The target was a bacterial vesicle transport v-SNARE N-terminal domain-containing protein.

Target sequence: MRTSGFTGIPGDNAMSIRTIAKDLYRLRREVEQLEKEIRTVPVEKQEEVKTRLRKQRAELERVQRMLDGAKEKPAYRIPR

Starting antibody Fv, numbered sequentially along each chain: VH: QVQLKESGPGILQPSQTLSLTCSFSGFSLSDIGTHLSWIRQPSGKGLEWLAHIDYLDKKDYNPSLKSRLKISKDTSNNQVFLKITSVDTADTATYYCVQIGSNYWGQGTSVTVSS VL: DIVLTQSPGSLAVSLGQRATISCRASESIPDTSGNALHWYQQKPGQPPKLLIYRASNRASGIPDRFSGSGSRTDFTLTINPVEADDVATYYCQQVGDDTITFGAGTKLEIK

Predicted structure:
Amino acid sequence: MRTSGFTGIPGDNAMSIRTIAKDLYRLRREVEQLEKEIRTVPVEKQEEVKTRLRKQRAELERVQRMLDGAKEKPAYRIPR
Amino acid sequence: QVQLKESGPGILQPSQTLSLTCSFSGFSLSDIGTHLSWIRQPSGKGLEWLAHIDYLDKKDYNPSLKSRLKISKDTSNNQVFLKITSVDTADTATYYCVQIGSNYWGQGTSVTVSS
Amino acid sequence: DIVLTQSPGSLAVSLGQRATISCRASESIPDTSGNALHWYQQKPGQPPKLLIYRASNRASGIPDRFSGSGSRTDFTLTINPVEADDVATYYCQQVGDDTITFGAGTKLEIK
């Protein structure tokens, strides 16, 4: 199979960024729902919701770091 | 054990700014998912939600009062504050600090705006 | 804003009988995790006390003679049997995305 001879195809990076951004949006909405859920239960039930919130916020932060890393791949990084 | 206690000026005159403090213990507003609300109740009348603040410093206000309300927190000292500007007699009420949906309410602080 | 209309405004019930309090919302309250209807009891000189959370769940320490039912726009608090200690004002509360609202209250008396 033949490729274009350009190893860093912009379309591949843009597709990866779109996929990560979609996951980030879903995770943000899930985190927001958990934060609102805490207000709907008494204190003795809140720890179960907080445990889920901790997990989802950790995943959100991981995916955010993935997006930040994908955006920081500059073409001119090599010094003269 | 969770405890909440409100404090305020007791008596104000119209046009002044009402400053309220909620001092709490048994949790921190740096803890994930924590939040507090201010609710008021005029004597012999119903309950009115005023404002909400959470661990991310996200703030929500009653839309009908939003232009006059400011909520803030001091996480290191376990305090939440509410300011209400330009008070009048309609602001006379008992003010509560509360975690909504829970069984943790403060005892309330009475505020009178005398004409 | 969702308006909660409680009815009746007051009622008098004989000891041992059933009391029924209605709360109607101006918009549907979805039964999603971020939205809820709660019921509170308030006695004079005290802060409100949570009775029922998320329409039908009793809070810790609440006797089973208190029950909640309903969904969407129509919600009911039932006290059966009514006891002397139940003299109080009862409020419904809606928790939504950005706002919180209360009903105007229902005063329960023993006749």

Every structure and verdict here came from a prediction of the interface, not from a measurement.

Versus the starting design, heavy-chain G33M + light-chain R54L was predicted to bind far worse, and no reliable pose emerged. The glycine had sat close to target I38, K50 and L53, while the arginine had packed against and hydrogen-bonded to target T40. Crowding by methionine or loss of that bond could have been responsible. The start remained the incumbent.

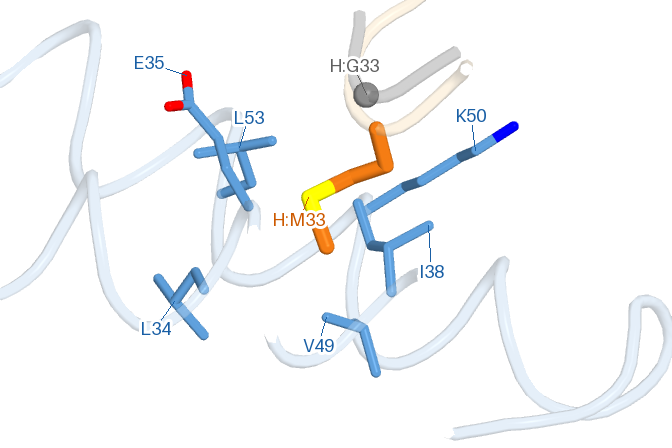
Heavy-chain G33M laid onto the earlier pose, with the old residue gray, the new one orange and target residues, including I38, K50 and L53, blue. In every panel, a dashed line is a polar contact in that particular model; only those that persist from model to model count as bonds in the text.

With heavy-chain Y104H + light-chain S60D, the antibody was expected to grip about as tightly as the incumbent. Histidine kept the tyrosine's packing against target V43 and added a hydrogen bond to E44. Aspartate formed a salt bridge with target K45, where serine had only grazed E44. These polar gains perhaps just repaid the cost of shedding water, and neither mutation was kept.

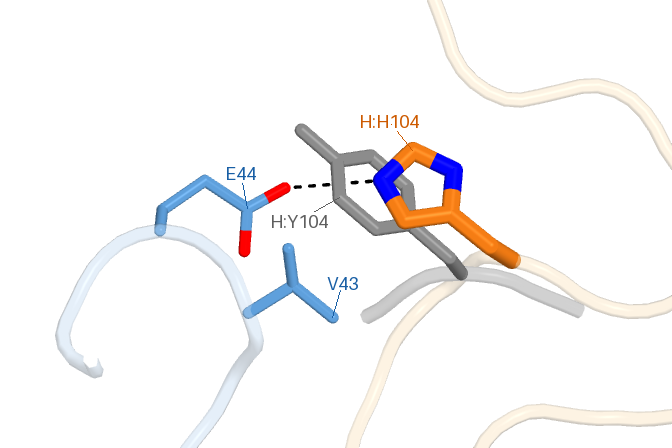
Heavy-chain Y104H beside target V43 and E44.

In the next step, heavy-chain G33S + light-chain S33N reduced predicted binding. The light-chain serine had rested on target E37 and bonded through its backbone to T40, but the variant could not be placed with confidence. A second lost pose suggested that heavy-chain position 33 had little room, although the asparagine could equally have been at fault.

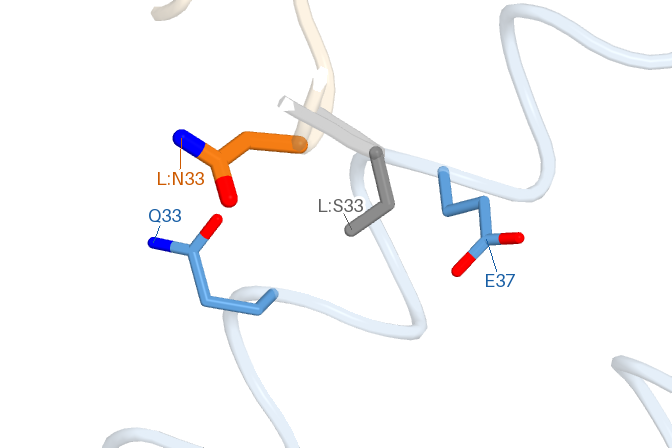
Light-chain S33N near target Q33 and E37.

Against the incumbent, heavy-chain I32L + light-chain G96D bound worse in the model. Leucine retained target L53 and R54 but traded R57 for K50. Aspartate might have been expected to pair with target R39, yet it hardly reached it, and the glycine's backbone hydrogen bond to that arginine disappeared. An opposite charge nearby did not guarantee a salt bridge.

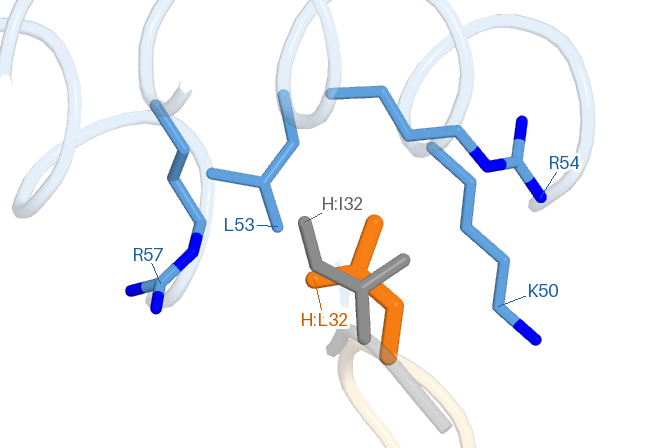
Heavy-chain I32L among target K50, L53, R54 and R57.

Once heavy-chain H35F + Y104F was made, the computed grip stayed about the same, and the incumbent stood. The phenylalanines took over the old rings' packing on target R39 and V43, respectively, so the polar groups seemed dispensable here. Target R39 did lose its contacts with heavy-chain H52 and the backbone of light-chain G96 and D97, and came near the like-charged heavy-chain K58, at no evident net cost.

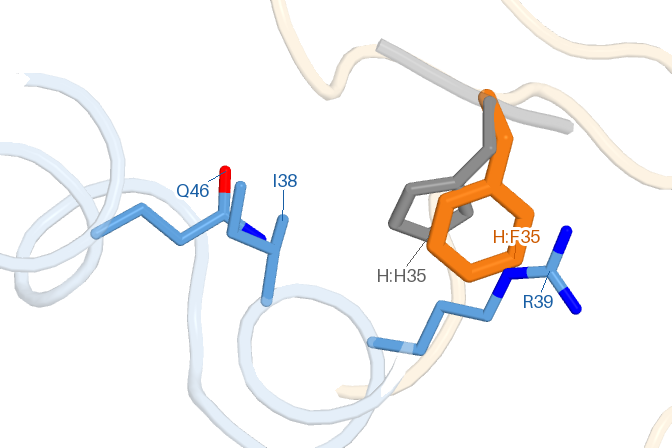
Heavy-chain H35F with target I38, R39 and Q46.

Heavy-chain Q99S + light-chain R54L sharply reduced predicted binding and left no trustworthy pose. The glutamine had merely brushed target Q46, whereas the arginine had supplied a hydrogen bond to target T40 that a leucine side chain cannot make. Both steps containing R54L had fared very badly, making it the likelier culprit, though it was never tested alone.

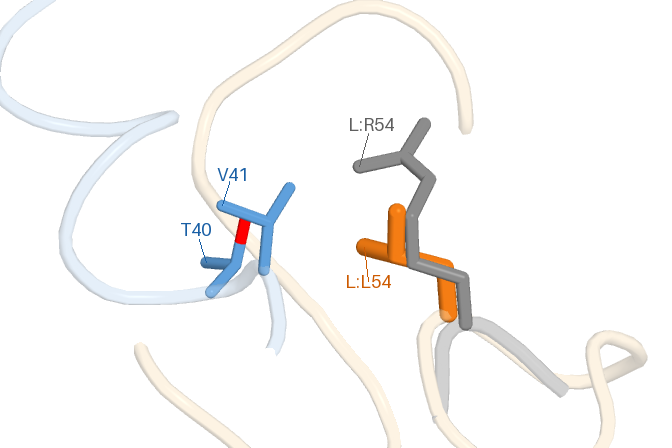
Light-chain R54L beside target T40 and V41.

Compared with the incumbent, heavy-chain Y55W + L56F was predicted to bind worse. Tryptophan packed against target E35 and L53 but lacked the tyrosine's hydrogen bond to E35. Phenylalanine also leaned on E35, which leucine had only skimmed, and heavy-chain I32 lost target R57. Surrounding a carboxylate with aromatic rings while removing its polar partner was probably a poor exchange.

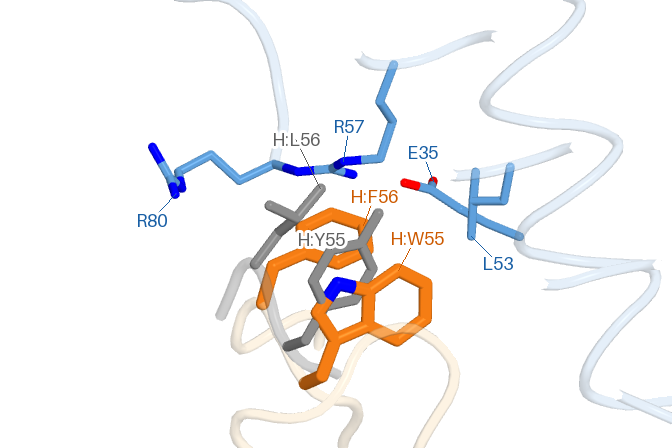
Heavy-chain Y55W + L56F with target E35, L53, R57 and R80.

Carrying heavy-chain S102Y + light-chain H38Y, the antibody was expected to hold on more loosely than the incumbent. The serine had lain at the edge of target P42 and V43, and the histidine against target T40. The tyrosines may have been too bulky for this stretch, but without a dependable pose that remained a guess.

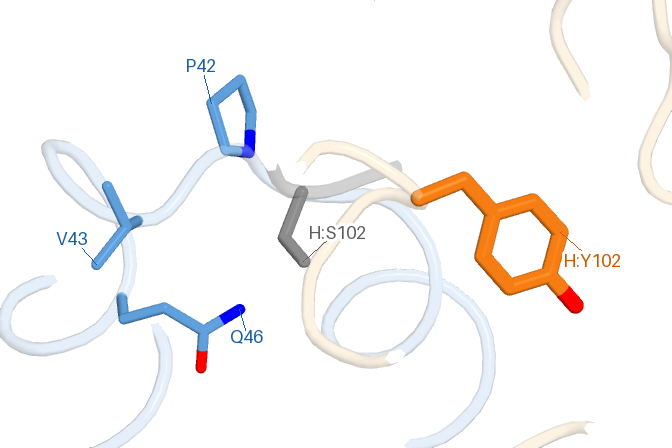
Heavy-chain S102Y near target P42, V43 and Q46.

Heavy-chain L56K + Q99H left predicted binding essentially unaltered and was not carried forward. Lysine turned the leucine's glancing contact with target E35 into a salt bridge, but also brought its charge close to target R57, so attraction and repulsion may have cancelled. Histidine packed against target V43, whereas glutamine had offered only a light touch on Q46.

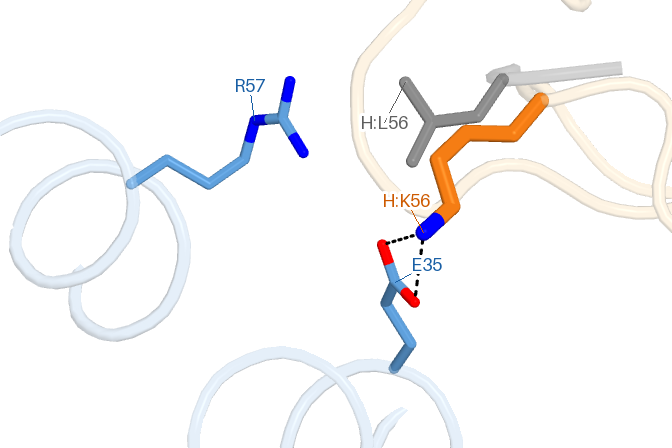
Heavy-chain L56K with target E35 and R57.

Versus the incumbent, heavy-chain H35G + light-chain V95I was predicted to bind better. Both original residues had packed against target R39, yet glycine made no lasting contact and isoleucine scarcely touched it. The gain appeared elsewhere: heavy-chain I100 now packed against target I38 and R39 and made a backbone hydrogen bond to Q46. Removing the ring at position 35, which the earlier phenylalanine had not done, may have let CDR-H3 settle onto the target, although V95I could have contributed. This design became the incumbent.

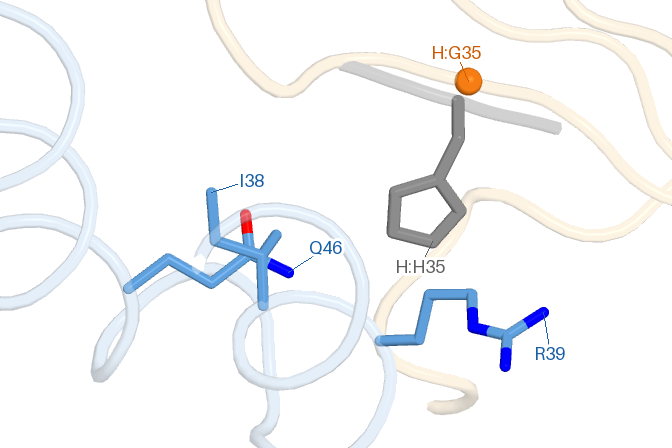
Heavy-chain H35G with target I38, R39 and Q46.

After heavy-chain N103D + light-chain A36G, the modelled grip was looser than the new incumbent's. Aspartate preserved the asparagine's packing on target P42 and its bond to the V43 backbone, and added packing on V43. It lost the hydrogen bond to target E44, however, plausibly because the two carboxylates repelled each other. Heavy-chain Y104 also let go of E44, and light-chain L50 of P42. Glycine gave up most of the alanine's contact with target T40, so either mutation could have hurt.

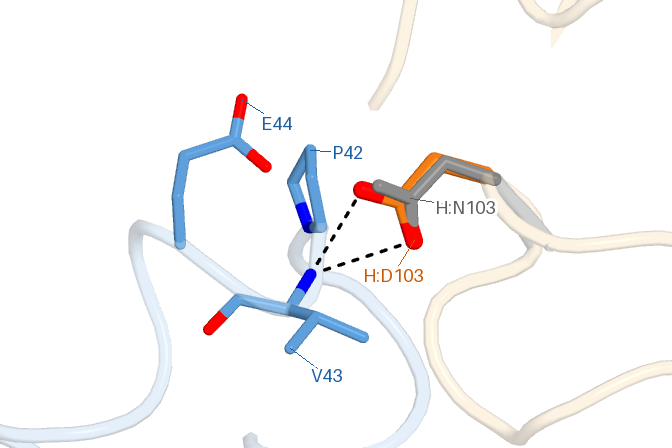
Heavy-chain N103D beside target P42, V43 and E44.

In this antibody, heavy-chain L56R + I100T boosted predicted binding. Leucine had been resting on target R57; arginine instead formed salt bridges with both E32 and E35, while heavy-chain Y55 gained a hydrogen bond to R57. The broad guanidinium group probably suited this acidic pair better than the earlier lysine, which had reached only E35, though the backgrounds and partner mutations differed. Threonine lost the isoleucine's contact with target I38 but kept the R39 packing and the backbone bond to Q46. Both mutations passed into the incumbent.

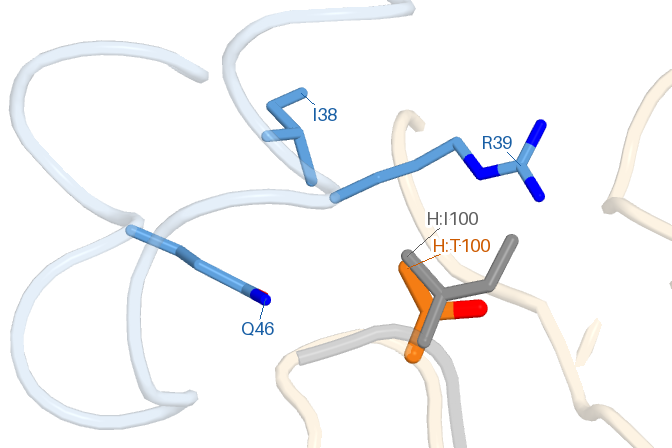
Heavy-chain I100T with target I38, R39 and Q46.

Relative to that incumbent, heavy-chain Y104W + light-chain Y53K was computed to bind far worse. Tryptophan found no stable contact where tyrosine had engaged target V43 and E44. Lysine exchanged the light-chain ring's packing on target V41 and P42 for contact with T40 and a bond to the V41 backbone. CDR-H3 seemed to shift: heavy-chain Q99 lost target V43, and the backbone bond to target Q46 passed from heavy-chain T100 to G101. The new bonds apparently could not replace what the tyrosines had provided.

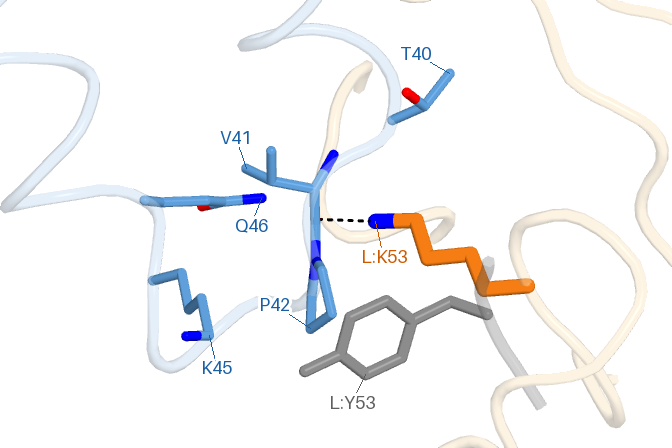
Light-chain Y53K near target T40, V41, P42, K45 and Q46.

With heavy-chain H52D + light-chain Y53M, the antibody was predicted to grip far more loosely than the incumbent. Histidine had packed against target R39, whereas aspartate made no steady contact despite its complementary charge. Methionine still covered target V41 and P42 and added T40, but a flexible chain may have supported the proline less well than a flat ring. Heavy-chain Y55 and T100 also lost their hydrogen bonds to target R57 and Q46, and heavy-chain Q99 again left V43.

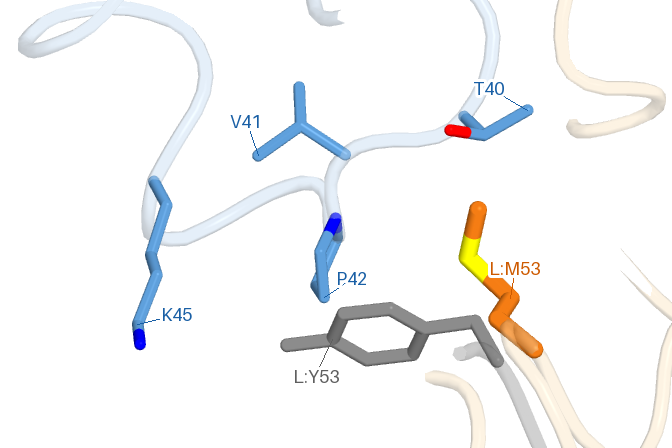
Light-chain Y53M near target T40, V41, P42 and K45.

Heavy-chain G101L + light-chain G34L greatly reduced modelled binding. Both glycines had lain lightly against the target, and both leucines made fuller contact: the heavy-chain one with target T40, V41, P42 and the V43 backbone, the light-chain one with K36, E37 and T40. But heavy-chain T100 lost target R39 and Q46, and heavy-chain Y55 its bond to R57. The added bulk probably wedged these more useful contacts apart.

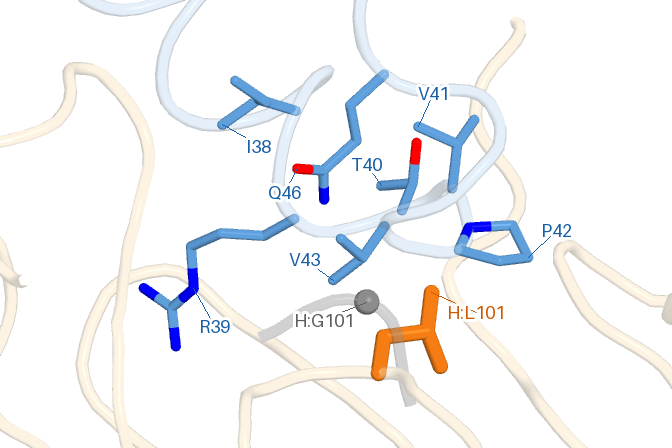
Heavy-chain G101L alongside target I38 through V43 and Q46.

Versus the incumbent, heavy-chain G33Q + light-chain D97Q was predicted to bind far worse, with no convincing pose. The glycine had sat near target E35, I38, K50 and L53, and the aspartate had formed a salt bridge with target K36, which neutral glutamine could not reproduce. Every replacement of heavy-chain G33 had coincided with a lost pose, which pointed to a tight space, though each had come with a second mutation.

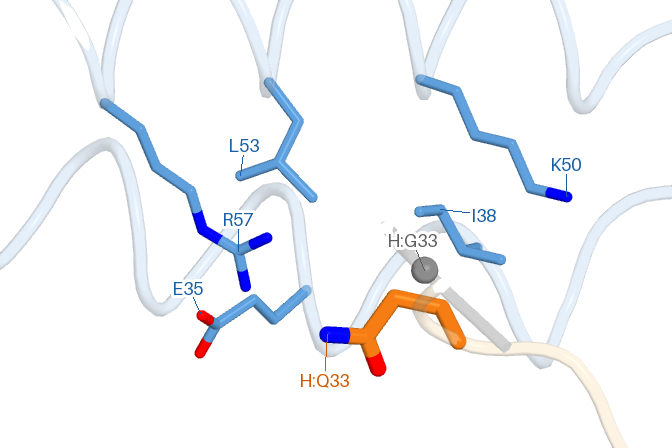
Heavy-chain G33Q among target E35, I38, K50, L53 and R57.

The best design overall carried heavy-chain H35G + L56R + I100T and light-chain V95I. It was predicted to bind far better than the start, with moderate confidence in its modelled interface.

Final sequence: VH: QVQLKESGPGILQPSQTLSLTCSFSGFSLSDIGTGLSWIRQPSGKGLEWLAHIDYRDKKDYNPSLKSRLKISKDTSNNQVFLKITSVDTADTATYYCVQTGSNYWGQGTSVTVSS VL: DIVLTQSPGSLAVSLGQRATISCRASESIPDTSGNALHWYQQKPGQPPKLLIYRASNRASGIPDRFSGSGSRTDFTLTINPVEADDVATYYCQQIGDDTITFGAGTKLEIK

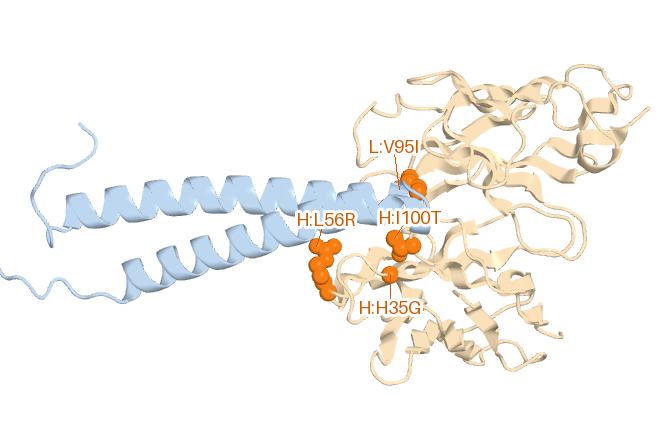
The whole final complex, with the target pale blue, the antibody pale orange and side chains that differ from the start as orange spheres.

Taken together, the predictions favored polar partners along the target's E32 to R39 stretch: heavy-chain R56 for E32 and E35, heavy-chain Y55 hydrogen-bonding to E35 and the nearby R57, and light-chain D97 for K36. Target R39 was held by packing from heavy-chain H52 and T100 and a salt bridge from heavy-chain D60, while heavy-chain I32 offered a branched hydrophobic surface to target L53, R54 and R57.

Around the target's T40 to Q46 turn, they favored a hydrogen-bond donor at light-chain R54 for T40, an aromatic ring at light-chain Y53 over V41 and P42, and a neutral amide at heavy-chain N103 for E44. Heavy-chain position 104 accepted rings up to the size of tyrosine against V43. The backbone bond from heavy-chain position 100 to target Q46 arrived with the first improvement, and its loss always accompanied a large predicted decline.

The predictions argued against enlarging heavy-chain G33, G101 or S102 or light-chain G34, placing an acid at heavy-chain 103 beside target E44, or swapping the polar partner of target E35 for aromatic bulk. Because mutations always came in pairs, these assignments remained inferences, but leaving the loops room to settle, as glycine at heavy-chain 35 appeared to do, fared better than filling space for extra contact.